Sixteen-odd letters aside

A minibinder against a fungal TUDOR domain protein

The target was the hypervirulence associated protein TUDOR domain-containing protein from leotiomyceta.

Target sequence: MPLVIPGINNTSGGSSQDDWSHKLMGKTVTEGSSDVNSFAKKDLPETHRIVKPGDAMTMDHNPDRLNIHVDESGTVHNVNYG

Starting minibinder: SFEELEEIINYLNVLLYKVDITDDPRLYREARRIVRKYQRRYARLKRAGASESELLRLLREMNREARRFYRENGIYDEEGNFDIIEEYLKALQ

A model of the two together, with the target as the first chain:
């Protein structure tokens, strides 16, 4: 039975951003394989950016670019498009 | 299945990291501690050949710890997510 959790996937259709949040949150991006701890870099969208603490905010907006926000340890804590 | 169990971990990670919107480093570090604890314990048990039943019990523990984290920090679970997850885990048993 598919899992439905309000606030995560209870809205009809869901969003691509929410899908990526579900796949990436709490994990590190790795050159290896995906597992419970890691997500394989090769499986990310072609248009993406890893945003580290202190990275300059870009002035361009790219609605197709997935921004993957990591902390100092490399752990993903937020994702958004732009 | 193991896939369904890992989906539960993913949902709990999202719920725990919702505290990021508060911009409170103490809440962030505690959420990260919980996420990492269960990531490591799950991976260790799975590598050791633990049954789905053993991993399911671990995830019920994770759900309880996440609920406690919300309660202790005054974060209200308006949608009843932790109850929904508990019922789902019971159904997998």
């Amino acid at each position: 039975m598919p899992l439905v959790i309000p606030g995560i996937n209870n809205t009809s259709g869901g969003s691509s951003q929410d899908d990526w949040s579900h796949k990436l949150m709490g994990k590190t991006v790795t050159e290896g394989s995906s597992d419970v701890n890691s997500f394989a870099k090769k499986d990310l969208p072609e248009t993406h950016r890893i945003v580290k603490p202190g990275d300059a905010m870009t002035m361009d907006h790219n609605p197709d670019r997935l921004n993957i926000h990591v902390d100092e340890s490399g752990t993903v804590h937020n994702v958004n498009y732009g | 299945s193991f896939e369904e169990l890992e989906e539960i971990i993913n949902y709990l990670n999202v719920l725990l990291y919702k505290v990021d919107i508060t911009d409170d480093p103490r809440l962030y570090r505690e959420a990260r501690r919980i996420v990492r604890k269960y990531q490591r314990r799950y991976a260790r048990l799975k590598r050791a050949g633990a049954s789905e039943s053993e991993l399911l019990r671990l995830l019920r523990e994770m759900n309880r710890e996440a609920r406690r984290f919300y309660r202790e920090n005054g974060i209200y679970d308006e949608e009843g997510n932790f109850d929904i997850i508990e019922e789902y885990l019971k159904a997998l048993q």

All structures and effects described here were computed, with designs judged at their predicted interface, and none was measured.

The first mutant combined I8V and D20G, and its predicted affinity was much lower than that of the starting design. Binder position 8 only grazed target L3 with either side chain. D20, on helix 1, had rested against target H77 and hydrogen bonded to it, which glycine could not do. Glycine also tends to loosen helices, and binder N10 lost its hydrogen bond to target K27.

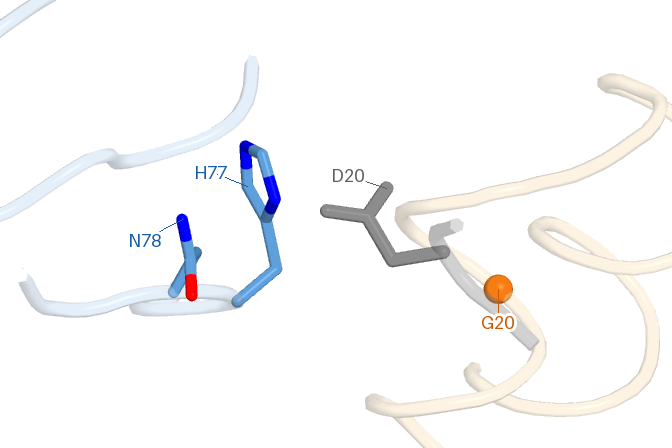
D20G near target H77 and N78, with the old side chain in gray, the new one in orange and target residues in blue. Dashes in these pictures mark polar contacts in a single prediction; a bond that most other predictions lack is treated as absent in the text.

I9L with N10K was far less likely to bind, by the model. In the starting design, these helix 1 residues met separate patches: I9 touched target V36, while N10 lay against target H22 and hydrogen bonded to K27. The mutant had no reliable pose, though a lysine beside target K27 could plausibly be repelled.

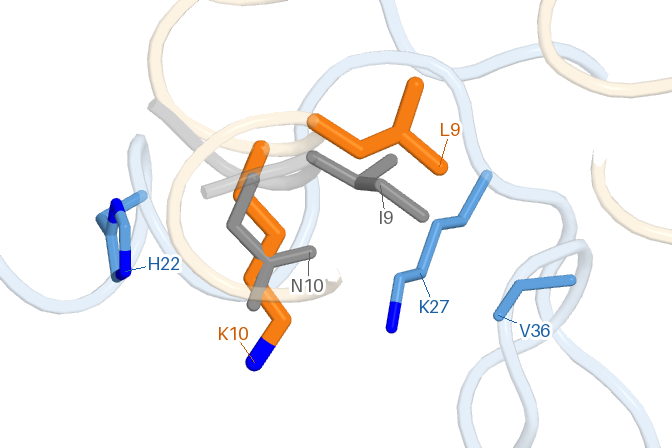
N10K and I9L with target H22, K27 and V36.

Y28V with E79R was predicted to be deleterious. On helix 2, Y28 had hydrogen bonded to target D71 and leaned on both D71 and H77. Valine reached neither, and two nearby links also went: binder D20 to target H77, and binder R32 to target D71. Loop residue E79 had hardly met the target, so the missing tyrosine seemed the likelier cause.

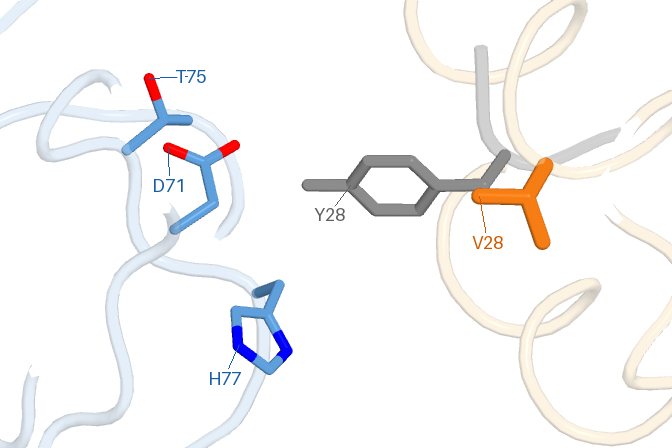
Y28V with target D71, T75 and H77.

I9M and D20T together gave a predicted loss. Methionine only brushed target V36, where isoleucine had sat firmly. Threonine, like glycine before it, failed to keep the aspartate's hold on target H77. Either change could have contributed.

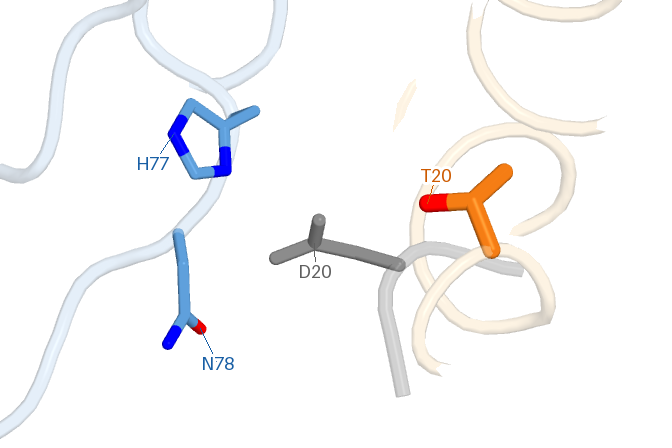
D20T beside target H77 and N78.

The I9Y and E79S mutant was expected to be a much weaker binder. Tyrosine kept the contact with target V36 and added a hydrogen bond to N37, while serine made no lasting contact. Further along helix 1, however, N10 and N13 lost their hydrogen bonds to target K27 and the M25 backbone. The bulky ring may have nudged the helix out of place.

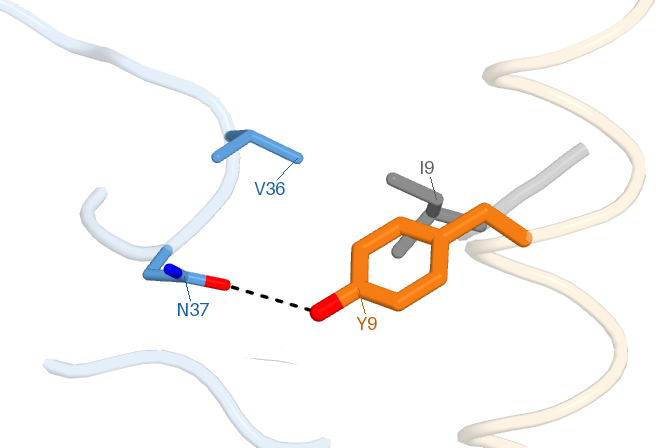
I9Y with target V36 and N37.

Pairing E4L with N10H brought a large predicted loss. E4 had scarcely reached target M1, whereas N10 engaged target H22 and K27. The model again could not place the binder with confidence, which cast suspicion on position 10.

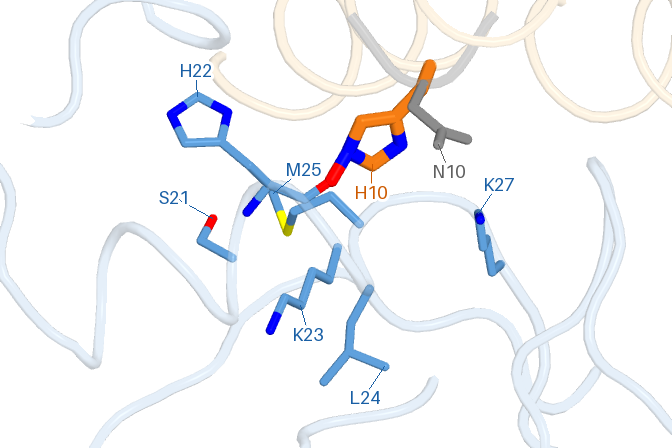
N10H among target residues S21 through M25 and K27.

K18E with R36K was predicted to be beneficial, and this mutant became the current lead. On helix 2, R36 had hydrogen bonded to target S73 and T75. Lysine kept the T75 bond, lay against that threonine and reached the backbone of target G26, perhaps a better fit for a slimmer cation. Position 18 went from slight contact to no steady contact, but its share of the gain was not isolated.

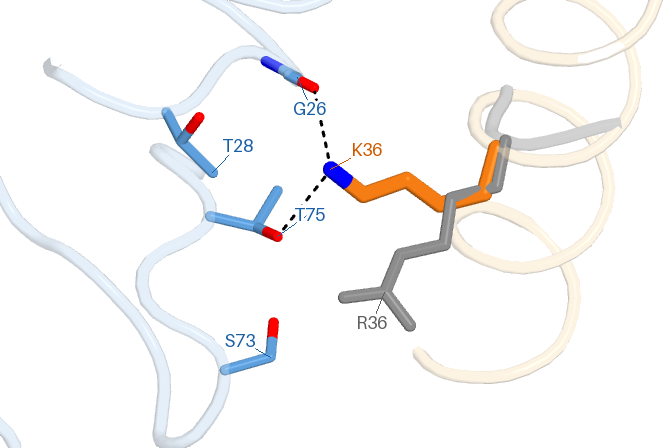
R36K with target G26, T28, S73 and T75.

Adding N10H and R32T to the current lead made binding far less likely, by the model. N10 had been holding target H22 and K27, and R32, on helix 2, had formed salt bridges with target D71 and E72. With both replaced, no trustworthy pose emerged.

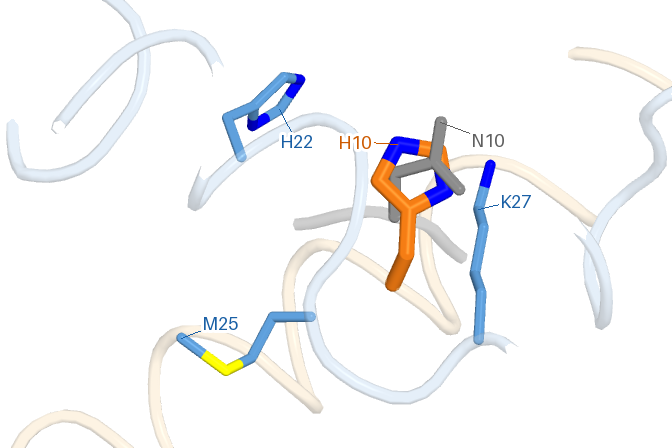
N10H with target H22, M25 and K27.

Y11E with R32H had higher predicted affinity and took over as the current lead. Y11, on helix 1, had spread across target L3, I5, I8, N9 and H22. Glutamate kept the L3 contact and hydrogen bonded to H22, a natural partner for a carboxylate. H32 gave up both salt bridges and settled against target T75. The contacts did not readily explain the gain, but they showed that neither the tyrosine nor the salt bridges were essential.

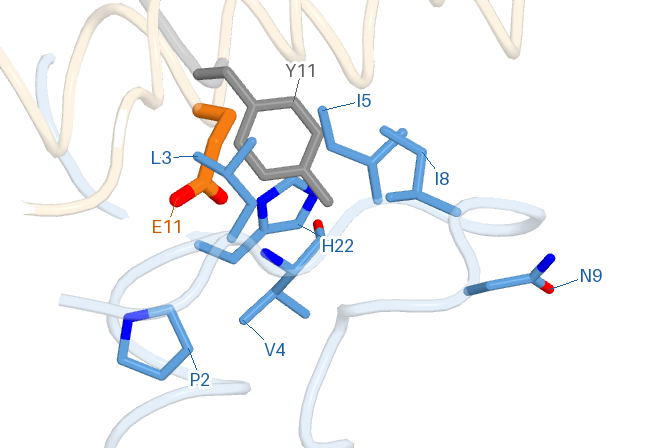
Y11E with target P2 through I5, I8, N9 and H22.

A43L with I84E produced a predicted gain, and both mutations were carried into the current lead. Leucine extended from helix 2 onto target V36 and N37, which alanine had barely reached, probably filling spare room. On helix 4, glutamate lost isoleucine's contact with target L3, stayed against target I8 and hydrogen bonded to N9. Binder K46 also gained a salt bridge to target D35, although binder E6 now sat near that same negative charge.

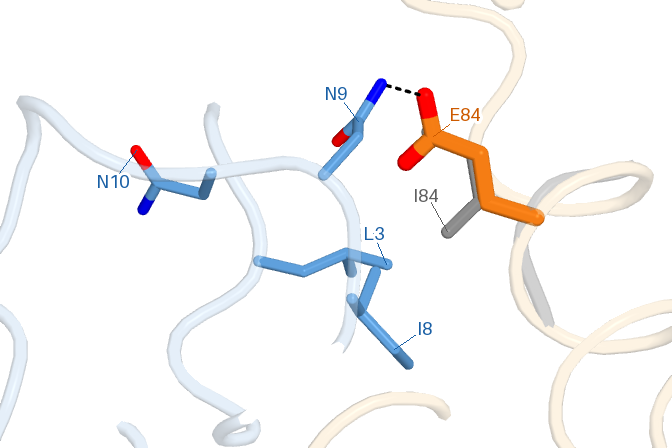
I84E with target L3, I8, N9 and N10.

For E7K with Q39K, predicted affinity was much lower. E7, on helix 1, had hydrogen bonded to target H22 and touched I5, and lysine kept only the I5 contact. On helix 2, K39 retained glutamine's bond to the target G26 backbone but shifted from N37 to V36. Binder E11 also lost its hold on target V4 and I5. Extra positive charge may have been unwelcome near target H22 and K27.

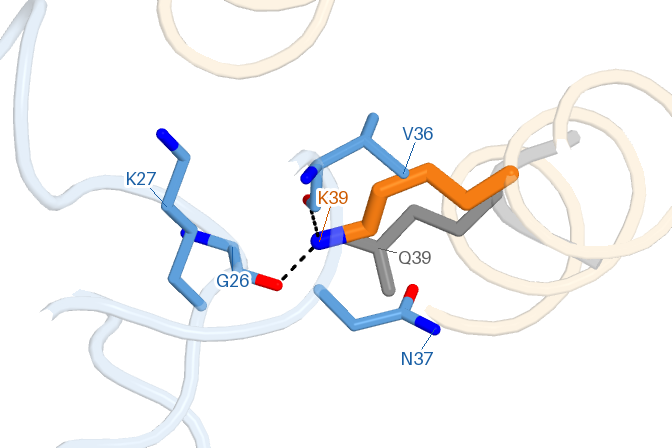
Q39K with target G26, K27, V36 and N37.

Y17M with Y28G was predicted to be strongly deleterious. Methionine on helix 1 covered the same target residues as Y17, namely M25, G26 and H77. Glycine abandoned everything Y28 had done at target D71 and H77. A new hydrogen bond from binder H32 to target D71 apparently could not compensate.

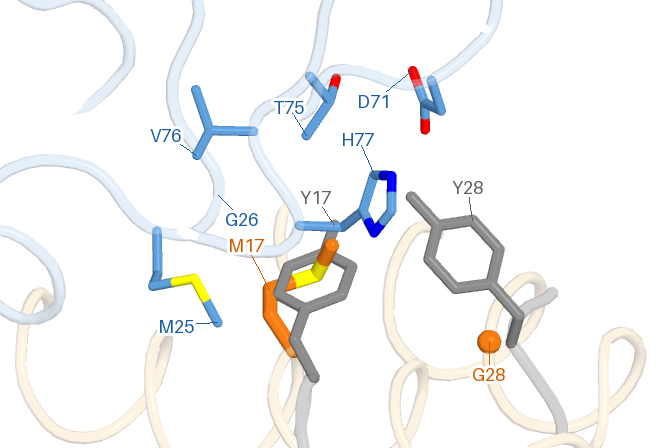
Y17M and Y28G with target M25, G26, D71 and H77.

N13Y with E84N was predicted to be roughly neutral, leaving the current lead in place. Tyrosine traded N13's hydrogen bond to the target M25 backbone for one to the V36 backbone, and lay across M25, G26 and K27. N84 left target I8 and N9 for P6. Both mutations may have been tolerated, or their effects may have cancelled.

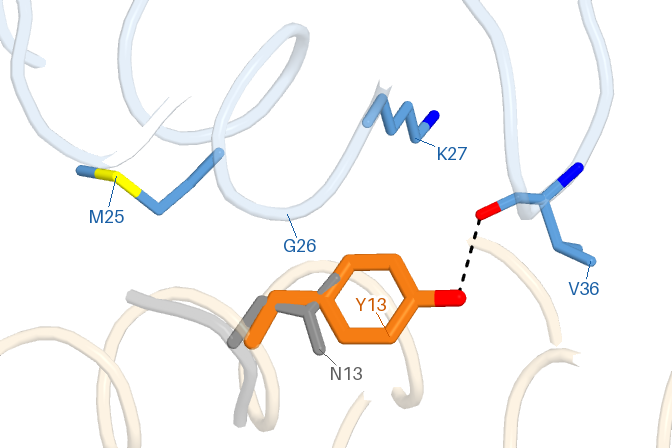
N13Y with target M25, G26, K27 and V36.

K36T with Q39R was expected to bind far more weakly. Threonine seemed too short to replace lysine's hydrogen bonds to target G26 and T75. Arginine kept the glutamine's contacts and added a bond to target N37, but the salt bridge from binder K46 to target D35 disappeared.

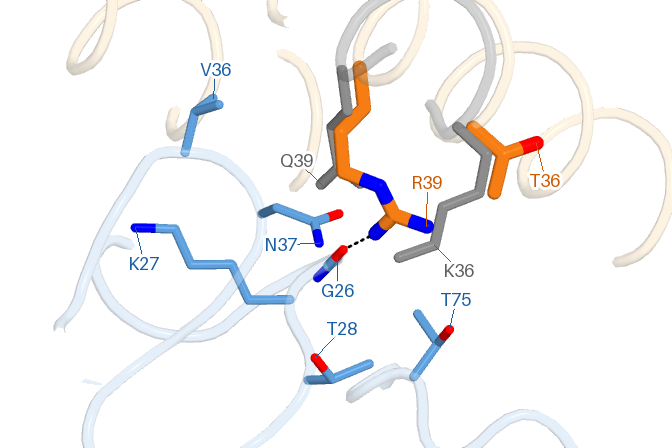
Q39R and K36T with target G26, V36, N37 and T75.

N10H with Y42E led to a steep predicted loss. In the current lead, N10 rested on target H22, and Y42, on helix 2, covered target V36, a greasy partner ill suited to glutamate. As with every replacement of N10, the pose was uncertain, suggesting little room for a larger side chain there.

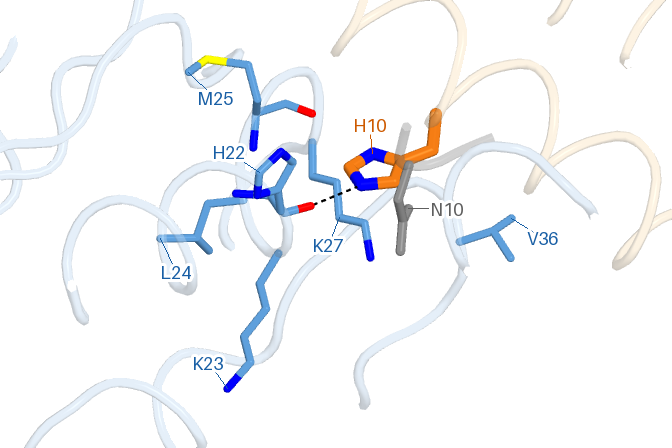
N10H with target H22 through M25, K27 and V36.

Y28T with E84H was much less likely to bind, by the model. Threonine lost the tyrosine's grip on target D71 and H77, and histidine lost the glutamate's contacts with target I8 and N9. The whole binder shifted, consistent with Y28 acting as an anchor.

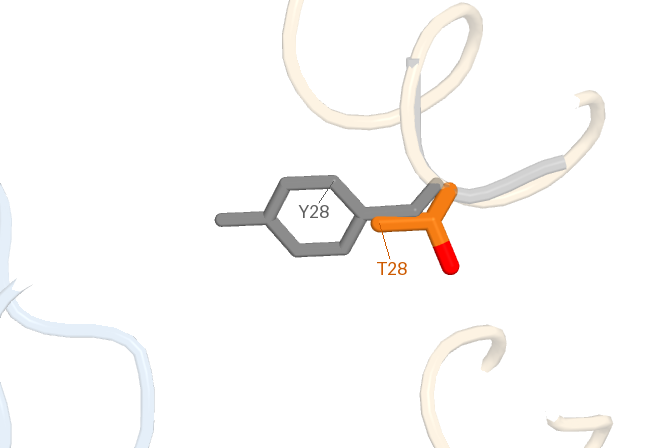
Y28T, with the old binder laid onto the new pose and no target residue close enough to be drawn.

The best design overall carried Y11E, K18E, R32H, R36K, A43L and I84E. Its modelled interface was confident, and its predicted affinity was far higher than at the start.

Final minibinder: SFEELEEIINELNVLLYEVDITDDPRLYREAHRIVKKYQRRYLRLKRAGASESELLRLLREMNREARRFYRENGIYDEEGNFDEIEEYLKALQ

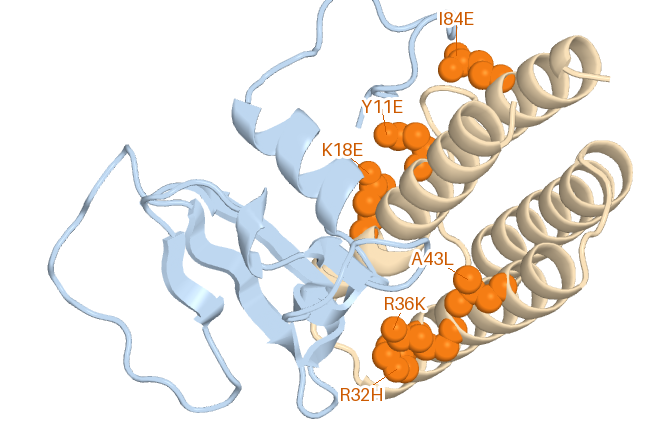
The final complex, with the target in pale blue, the binder in pale orange and side chains that differ from the start as orange spheres.

Because mutations always came in pairs, the lessons for single positions remained inferences. The predictions favored a compact asparagine at binder position 10 against target H22, with glutamates at 7 and 11 bonding to that histidine. Around target H77 and D71, they favored an aspartate at binder position 20 and a tyrosine at 28, with Y17 bridging to target M25. A lysine at 36 suited target G26 and T75, and a neutral glutamine at 39 suited the G26 backbone. Target V36 was best covered by the hydrophobic binder side chains I9, Y42 and L43, while positions 13, 32 and 84 appeared more adaptable. The models argued against larger residues at 10, small ones at 28, replacing I9 or D20, shortening K36 and adding positive charge at 7 or 39.